Side-chain edits in a minibinder for a TNT domain

The target was a TNT domain-containing protein from Bacilli.

Target sequence: MGAIPPSGTSQVSNATEKMKEVLQKYDLNLNGGGRQTDDIIKETSKAFEPEKVTLKNGETAYKSARGELVRSPDYLDEAGEIKWPPKGTDGFVCDSGGKPIKTDANLKAGQVIDRYGDPFGKFTSPVEEGKILEYDTRGLPYPESVKPYHQCEVTKDINLENVKEAFNSLNGSAKDELMDDMRDFNFTFEDIANPQKGKIAEVFGAGGGTQIQLGTVVDWYERLGLMKELK

Starting binder: MRRFRRVKFFFYGERLTVEEAAEIIARVRERIRGVELTLKRKSRGKFSLEIPSDKKISEEDIEFILDLLRRIAGGSSEVKVRAEEE

Co-folded model of the target and the binder:
Amino acid sequence: MGAIPPSGTSQVSNATEKMKEVLQKYDLNLNGGGRQTDDIIKETSKAFEPEKVTLKNGETAYKSARGELVRSPDYLDEAGEIKWPPKGTDGFVCDSGGKPIKTDANLKAGQVIDRYGDPFGKFTSPVEEGKILEYDTRGLPYPESVKPYHQCEVTKDINLENVKEAFNSLNGSAKDELMDDMRDFNFTFEDIANPQKGKIAEVFGAGGGTQIQLGTVVDWYERLGLMKELK
Amino acid sequence: MRRFRRVKFFFYGERLTVEEAAEIIARVRERIRGVELTLKRKSRGKFSLEIPSDKKISEEDIEFILDLLRRIAGGSSEVKVRAEEE
């Protein structure tokens, strides 16, 4: 029942084989009554000292308990975990009730947005008159060099009429896929049509940059023909 | 008190390593004693974690798994859950 799409078959096969190896190792440890797992968790609860690493470009980074790279040890808690902002805030500045302060982004054709990361993310920043926001204002814990940088240009005004027209232009399998994703990831055509913007809090760095939260991942805006990647 | 069944989690992952997948499975199985999980790749960059459809779990268990997936899947990724309350 868990058939995997043909386009990812070889990569999935390698990952599945390595996953079986790792699971076999963990099954042996977990079947010991969970004691080894509990011991590992208890060991990680001691005061964590992050490993300092020098990146290829000379940047200093720090390893989290999970091996992720962060640009400051202050971004890690005592267990070595990244201090993500409170659930539901998405890194935005919040009002006194803890609610993110956001307004409609009203993205228009010709506007450019950028992102550090692959297209399976919803969080972007504006590029205005060619000016890219300083990295430290974006609320990102990772060193700048760790994630690929991408820009997209909005090719049609982002509004409900254009979103629906774009959906109707998809072939049947792409329509089905978007409808599945809308159900599974709980977003609507209205969400796609209404990206939100606000200021980033001082969570990872200075903050204060403008963040644009899309209604779905960049990948879908590109597949809908509402945005295109710039080179 | 509140119990849920047919629980599925959906999340984005730039890259979900074998080690990360194993950690997700191990931690959930430890929390929900020996539960059989299905971790599927829906398509490139998209994943689901499925609890057996007849297994009933608490709201606290759901929150634990959501937090775990958010931490492992890269923080800014949105994690969604579908469930039926008993």
């Amino acid at each position: 029942m868990g058939a995997i799409p043909p386009s990812g078959t070889s990569q999935v096969s390698n990952a599945t084989e390595k996953m079986k190896e790792v699971l076999q190792k963990y099954d042996l440890n977990l079947n010991g009554g969970g004691r080894q797992t509990d011991d590992i968790i208890k060991e990680t609860s001691k005061a964590f000292e992050p490993e300092k690493v020098t990146l290829k470009n000379g940047e200093t980074a720090y390893k989290s308990a999970r091996g992720e790279l962060v640009r400051s040890p202050d971004y890690l808690d005592e267990a070595g975990e990244i201090k993500w902002p409170p659930k539901g805030t998405d890194g935005f500045v919040c009002d006194s009730g803890g609610k993110p302060i956001k307004t409609d982004a009203n993205l228009k054709a010709g506007q450019v947005i950028d992102r550090y990361g692959d297209p399976f993310g919803k969080f972007t920043s504006p590029v205005e008159e060619g000016k890219i926001l300083e990295y430290d204002t974006r609320g990102l814990p990772y060193p700048e060099s760790v994630k690929p940088y991408h820009q997209c240009e909005v090719t049609k005004d982002i509004n409900l009429e254009n979103v629906k027209e774009a959906f109707n232009s998809l072939n049947g399998s792409a329509k089905d896929e978007l409808m599945d994703d809308m159900r599974d990831f709980n977003f609507t055509f209205e969400d796609i049509a209404n990206p939100q913007k606000g200021k980033i809090a001082e969570v990872f760095g200075a903050g204060g940059g403008t963040q644009i939260q899309l209604g779905t991942v960049v990948d879908w805006y590109e597949r809908l023909g509402l945005m295109k990647e710039l080179k | 008190m509140r119990r849920f069944r047919r629980v599925k989690f959906f999340f984005y992952g730039e890259r979900l390593t074998v080690e990360e997948a194993a950690e997700i499975i191990a931690r959930v199985r430890e929390r929900i004693r020996g539960v059989e999980l299905t971790l599927k790749r829906k398509s490139r960059g998209k994943f689901s974690l499925e609890i057996p459809s007849d297994k009933k779990i608490s709201e606290e268990d759901i929150e634990f798994i959501l937090d775990l997936l958010r931490r492992i899947a890269g923080g800014s990724s949105e994690v969604k859950v579908r469930a039926e309350e008993e």

All structures and binding outcomes described here came from computation, and none from experiment.

The first round changed tyrosine 12, in the binder's first strand, to proline, and predicted affinity decreased sharply. The tyrosine had rested against target Phe185 and Val217, whereas the variant could not be placed on the target with confidence. Proline lacks both an aromatic ring and a backbone amide hydrogen, so it probably cost hydrophobic contact and disturbed the strand. The starting design remained the template for further edits.

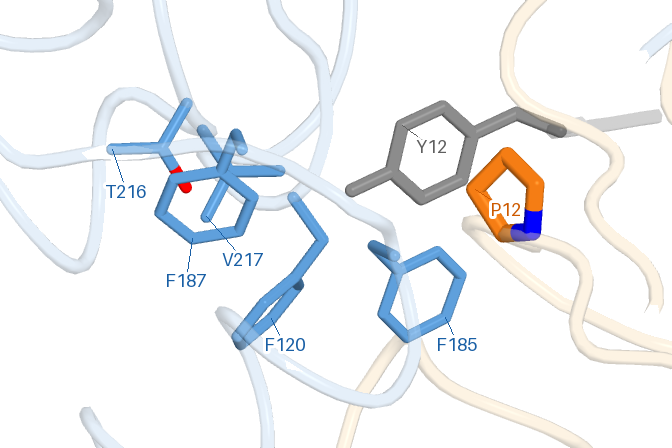
Tyrosine 12 to proline near target Phe185 and Val217, with the old side chain gray, the new one orange and target residues blue. In every panel, a dashed line is a polar contact in that particular model; a bond that most other predictions lack is treated as absent in the text.

In round two, lysine 46 to arginine, in the third strand, was predicted to be helpful. The lysine had formed salt bridges with target Glu177 and Asp181. Arginine kept Asp181 and exchanged Glu177 for Asp219, while the binder shifted and its Ser43 gained a hydrogen bond to target Glu177. The broad guanidinium group may have suited this arrangement of carboxylates. The variant became the template.

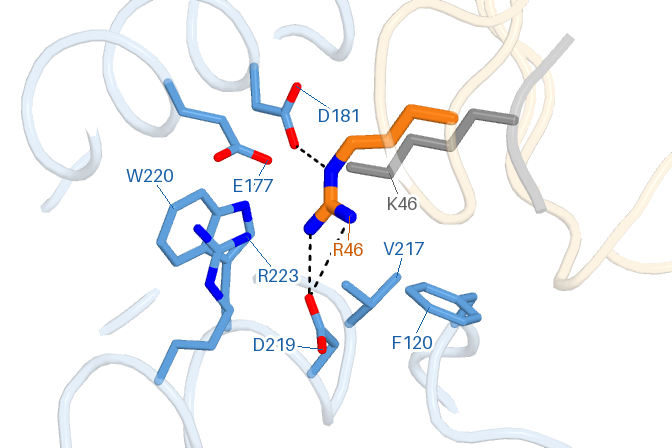
Lysine 46 to arginine, with target Glu177, Asp181 and Asp219.

Round three combined glutamate 14 to isoleucine in a loop, serine 43 to asparagine in the second strand, and arginine 70 to tyrosine in the second helix. The result was expected to be a much weaker binder. Tyr70 packed against target Trp84 and Lys87 and hydrogen-bonded to the backbone of Pro85. However, Asn43 lost the hydrogen bond to target Glu177, and positions 12 and 14 both lost touch with target Phe120. These losses may have outweighed the gains, and the template stood.

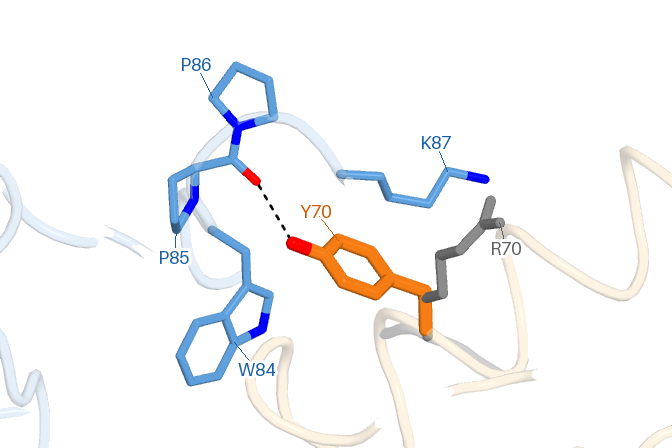
Arginine 70 to tyrosine near target Trp84, Pro85 and Lys87, with the old binder overlaid on the new pose.

Round four changed serine 43 to arginine, and predicted affinity decreased. The hydrogen bond to target Glu177 gave way to packing against that residue and a salt bridge with Asp181. These contacts looked favorable and did not explain the result. The edit was set aside.

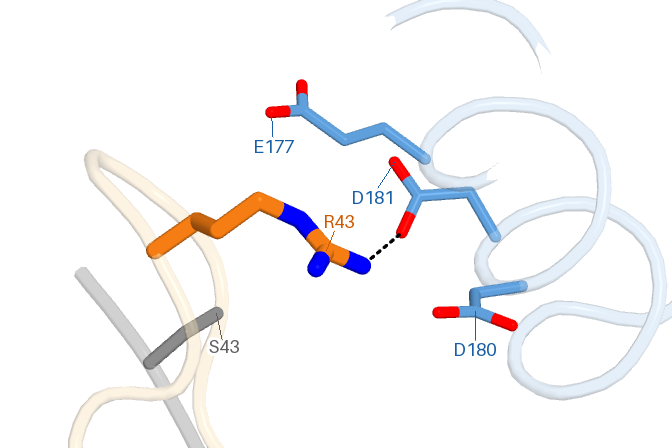
Serine 43 to arginine, with target Glu177, Asp180 and Asp181.

In round five, glutamate 19 to tryptophan in the first helix and glycine 74 to tryptophan in a loop were together predicted to be harmless. Both positions had made little contact. Trp19 now lay against target Tyr26, and Trp74 against target Glu68 and Tyr142. The extra contact brought no clear advantage, so the template was retained.

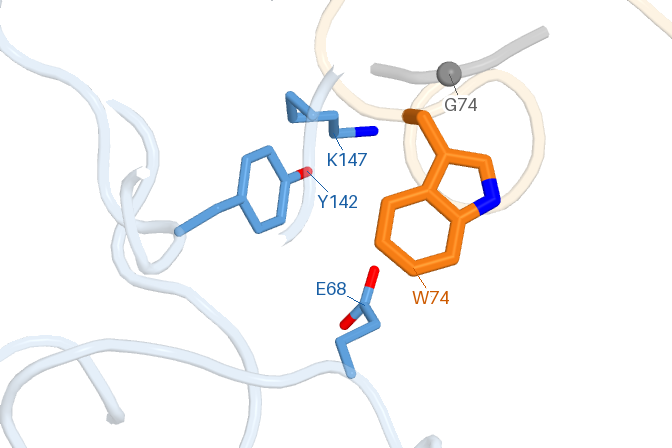
Glycine 74 to tryptophan, with target Glu68 and Tyr142.

Round six changed phenylalanine 10 to tyrosine in the first strand, glutamate 19 to methionine, and arginine 71 to serine in the second helix. This variant was expected to be a weaker binder. Tyr10 still packed on target Asp184 and Phe185, and Met19 found no lasting partner. Ser71 replaced a like-charge approach to target Arg66 with a hydrogen bond, but binder Arg82 lost its salt bridge to target Asp184, a possible source of the decline. All three edits were dropped.

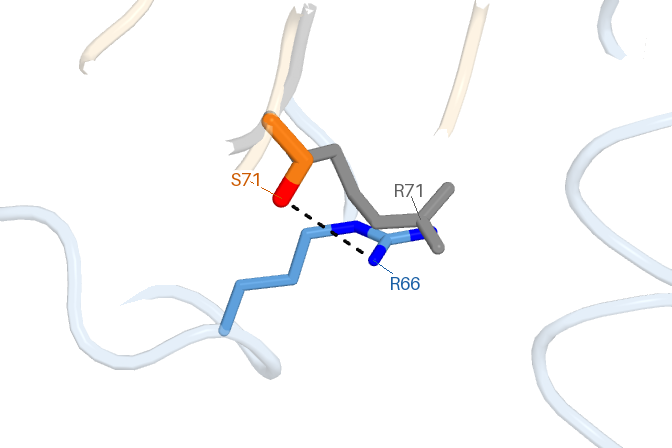
Arginine 71 to serine beside target Arg66, with the old binder overlaid on the new pose.

Round seven brought tyrosine 12 to tryptophan, alanine 22 to proline in the first helix, and glutamate 63 to glutamine in the second. Predicted affinity decreased steeply. Trp12 kept target Phe185 and Val217 but traded Phe120 for Asp181, and neutral Gln63 gave up the salt bridge to target Lys87. Proline may also have distorted the helix. The causes could not be separated, and the template was unchanged.

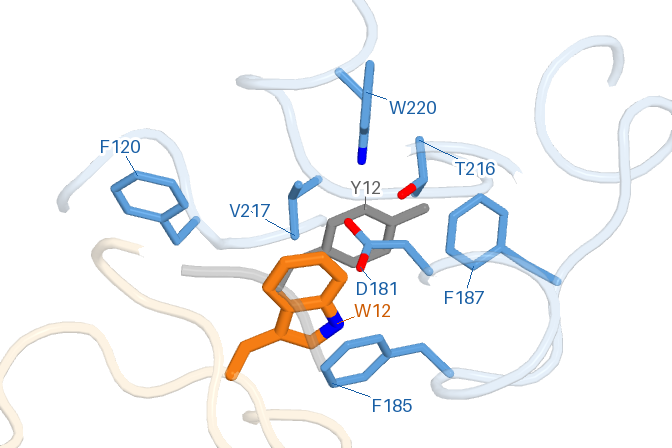
Tyrosine 12 to tryptophan among target Phe120, Asp181, Phe185 and Val217.

In round eight, phenylalanine 10 to asparagine and alanine 21 to valine, in the first helix, were predicted to be harmful. Position 21 had no persistent target contact before or after. Asn10 still touched target Asp184 and Phe185, but a small amide probably covered the target's ring less well than phenylalanine had. Neither edit was kept.

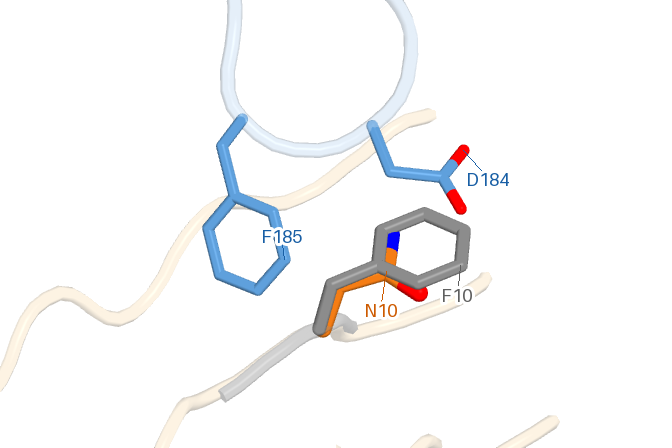
Phenylalanine 10 to asparagine, with target Asp184 and Phe185.

Round nine changed glutamate 14 to phenylalanine, giving what was expected to be a far weaker binder. Both side chains packed on target Asp118 and Phe120, and the edit removed a like-charge pairing with Asp118, so the contacts offered no explanation. As with isoleucine earlier, a hydrophobic residue here accompanied a large predicted loss. Glutamate stayed.

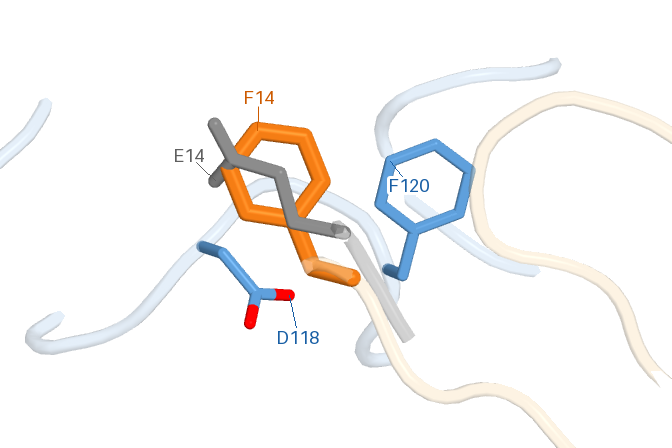
Glutamate 14 to phenylalanine, with target Asp118 and Phe120.

Round ten paired arginine 70 to proline with arginine 71 to glutamate, and predicted affinity decreased greatly. Glu71 turned a like-charge contact with target Arg66 into a salt bridge, but sat near the similarly charged target Glu81. Position 70 lost its packing on target Lys87, and proline plausibly disrupted the helix. The pair was discarded.

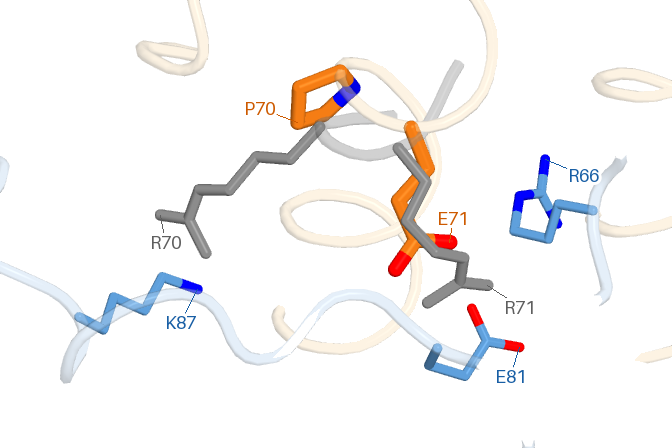
Arginine 70 to proline and arginine 71 to glutamate, with target Arg66, Glu81 and Lys87.

In round eleven, phenylalanine 11 to tyrosine in the first strand, valine 18 to leucine in the first helix, and glycine 74 to isoleucine were predicted to be very harmful. Position 11 still only grazed target Phe185, and position 18 still lacked a steady partner. Ile74 reached target Glu68 and Tyr142, as the tolerated tryptophan had. The contacts left the loss unexplained, and the template held.

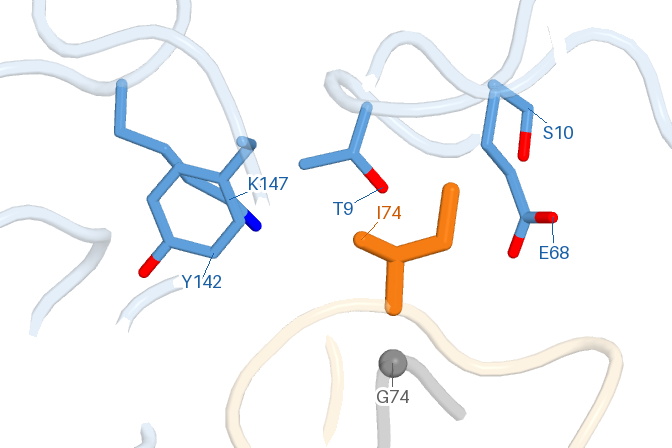
Glycine 74 to isoleucine, with target Glu68 and Tyr142.

Round twelve changed arginine 44, in a loop, to leucine and arginine 46 to aspartate. Predicted affinity decreased drastically, and no reliable pose emerged. Arg44 had packed on target Phe120 and paired with Asp219, while Arg46 had bridged target Asp181 and Asp219. Removing two positive charges and adding a negative one probably set the binder against this acidic patch. Both arginines stayed.

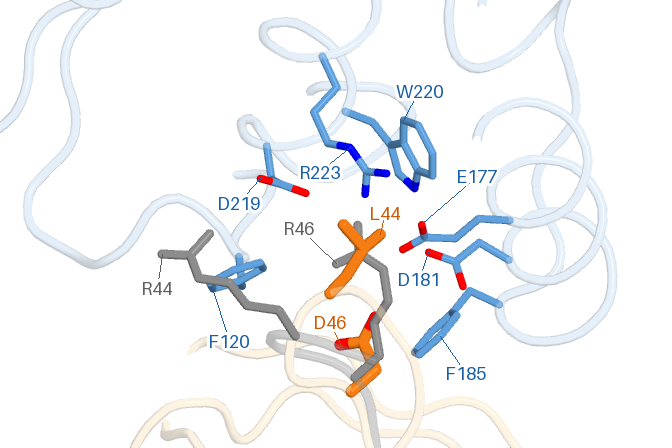
Arginine 44 to leucine and arginine 46 to aspartate near target Phe120, Asp181 and Asp219, with the variant overlaid on the earlier pose.

Round thirteen combined glutamate 30 to arginine in the first helix, serine 43 to arginine, and glutamate 78 to aspartate in a loop. The variant was expected to be a stronger binder. Position 30, previously without a steady partner, formed a salt bridge with target Asp38. Arg43 paired with target Glu177, Asp180 and Asp181, and Asp78 added a salt bridge to the existing packing on target Lys122. Since Arg43 alone had lowered predicted affinity, the gain apparently depended on the accompanying edits. All three entered the template.

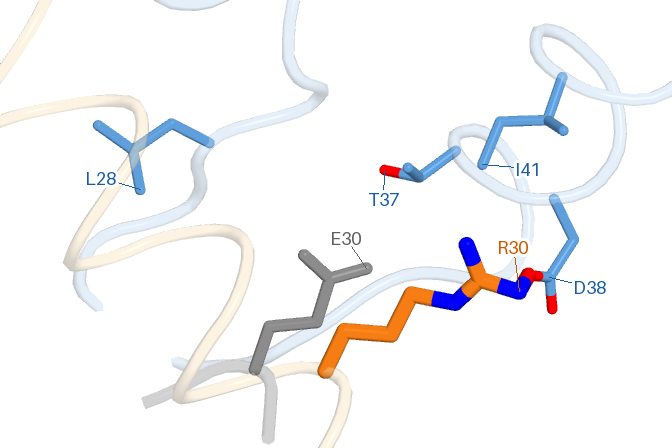
Glutamate 30 to arginine, with target Thr37 and Asp38.

In round fourteen, arginine 27 to lysine in the first helix and arginine 46 back to lysine increased predicted affinity. Position 27 remained near the like-charged target Arg66. Lys46 kept target Asp181, exchanged Asp219 for Asp184 and no longer approached Arg223, while binder Tyr12 gained contact with target Asp181. With arginine now at 43, lysine may have fitted better than it originally had, although neither edit was tested alone. Both were carried forward.

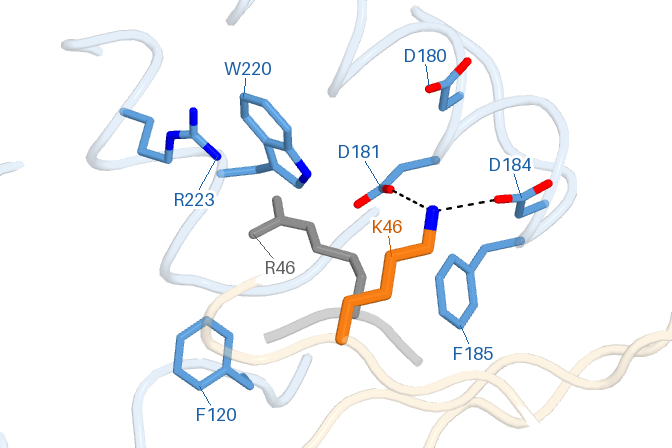
Arginine 46 to lysine, with target Asp181, Asp184 and Phe185.

Round fifteen returned arginine 30 to glutamate, and predicted affinity was essentially unchanged. In this template the arginine only brushed target Asp38 and Ile41, and the glutamate instead rested on target Leu30. The charge here evidently mattered little by this stage. The template kept its arginine.

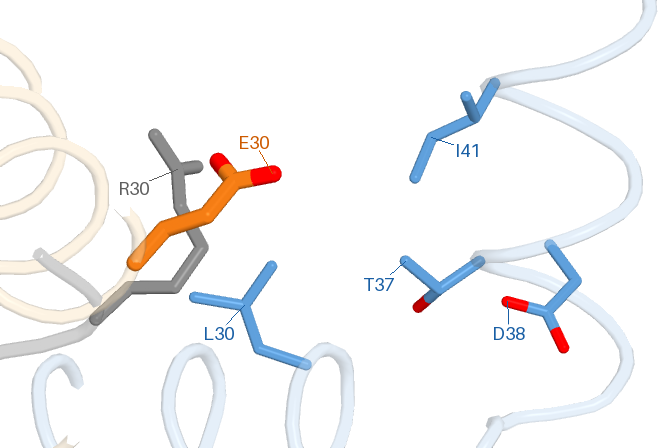
Arginine 30 to glutamate, with target Leu30, Asp38 and Ile41.

Round sixteen changed leucine 16 to isoleucine and glycine 75 to proline, both in loops, and arginine 43 to serine. The set was predicted to be severely harmful. Position 16 still made no regular contact, and Pro75 packed on target Trp84. Ser43 lost the salt bridges to target Glu177 and Asp181, and binder Tyr12 and Lys46 lost packing on target Asp181 and Asp184, respectively. A loosened hold on the acidic patch was a plausible cause, as was a stiffened loop. The edits were rejected.

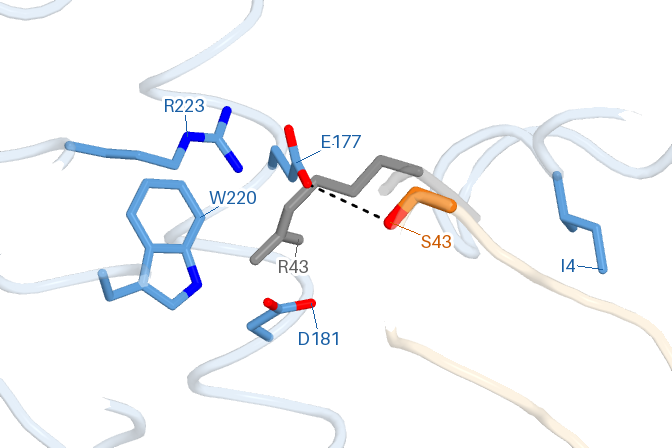
Arginine 43 to serine, with target Glu177, Asp181 and Arg223.

The best design came from round fourteen. It differed from the start by Lys27, Arg30, Arg43 and Asp78, had a confidently modelled interface, and was expected to be a much stronger binder.

Final binder: MRRFRRVKFFFYGERLTVEEAAEIIAKVRRRIRGVELTLKRKRRGKFSLEIPSDKKISEEDIEFILDLLRRIAGGSSDVKVRAEEE

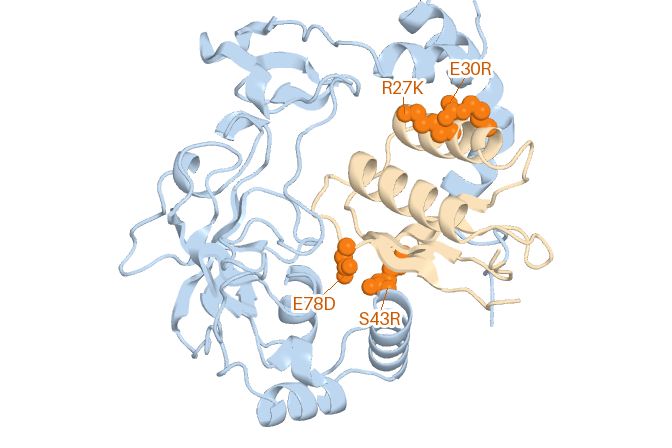
The final complex, with the target pale blue, the binder pale orange and side chains that differ from the start as orange spheres.

The predictions favored a binder with aromatic rings against target Phe185: phenylalanine at 10, and tyrosine at 12, which also reached target Phe120 and Val217. They favored positive side chains at binder positions 43, 44, 46 and 82, around target Glu177, Asp181, Asp184 and Asp219, although the value of Arg43 and the choice of lysine or arginine at 46 depended on context. The best design also kept Glu14 against target Asp118 and Phe120, and paired its Glu23, Glu63, Arg71 and Asp78 with target Arg66, Lys87, Glu81 and Lys122, respectively. The predictions disfavored proline at 12, hydrophobic residues at 14, loss of the positive charges at 44 and 46 together, and combinations that put proline in a helix. Tryptophans added at 19 and 74 brought more contact but no predicted gain.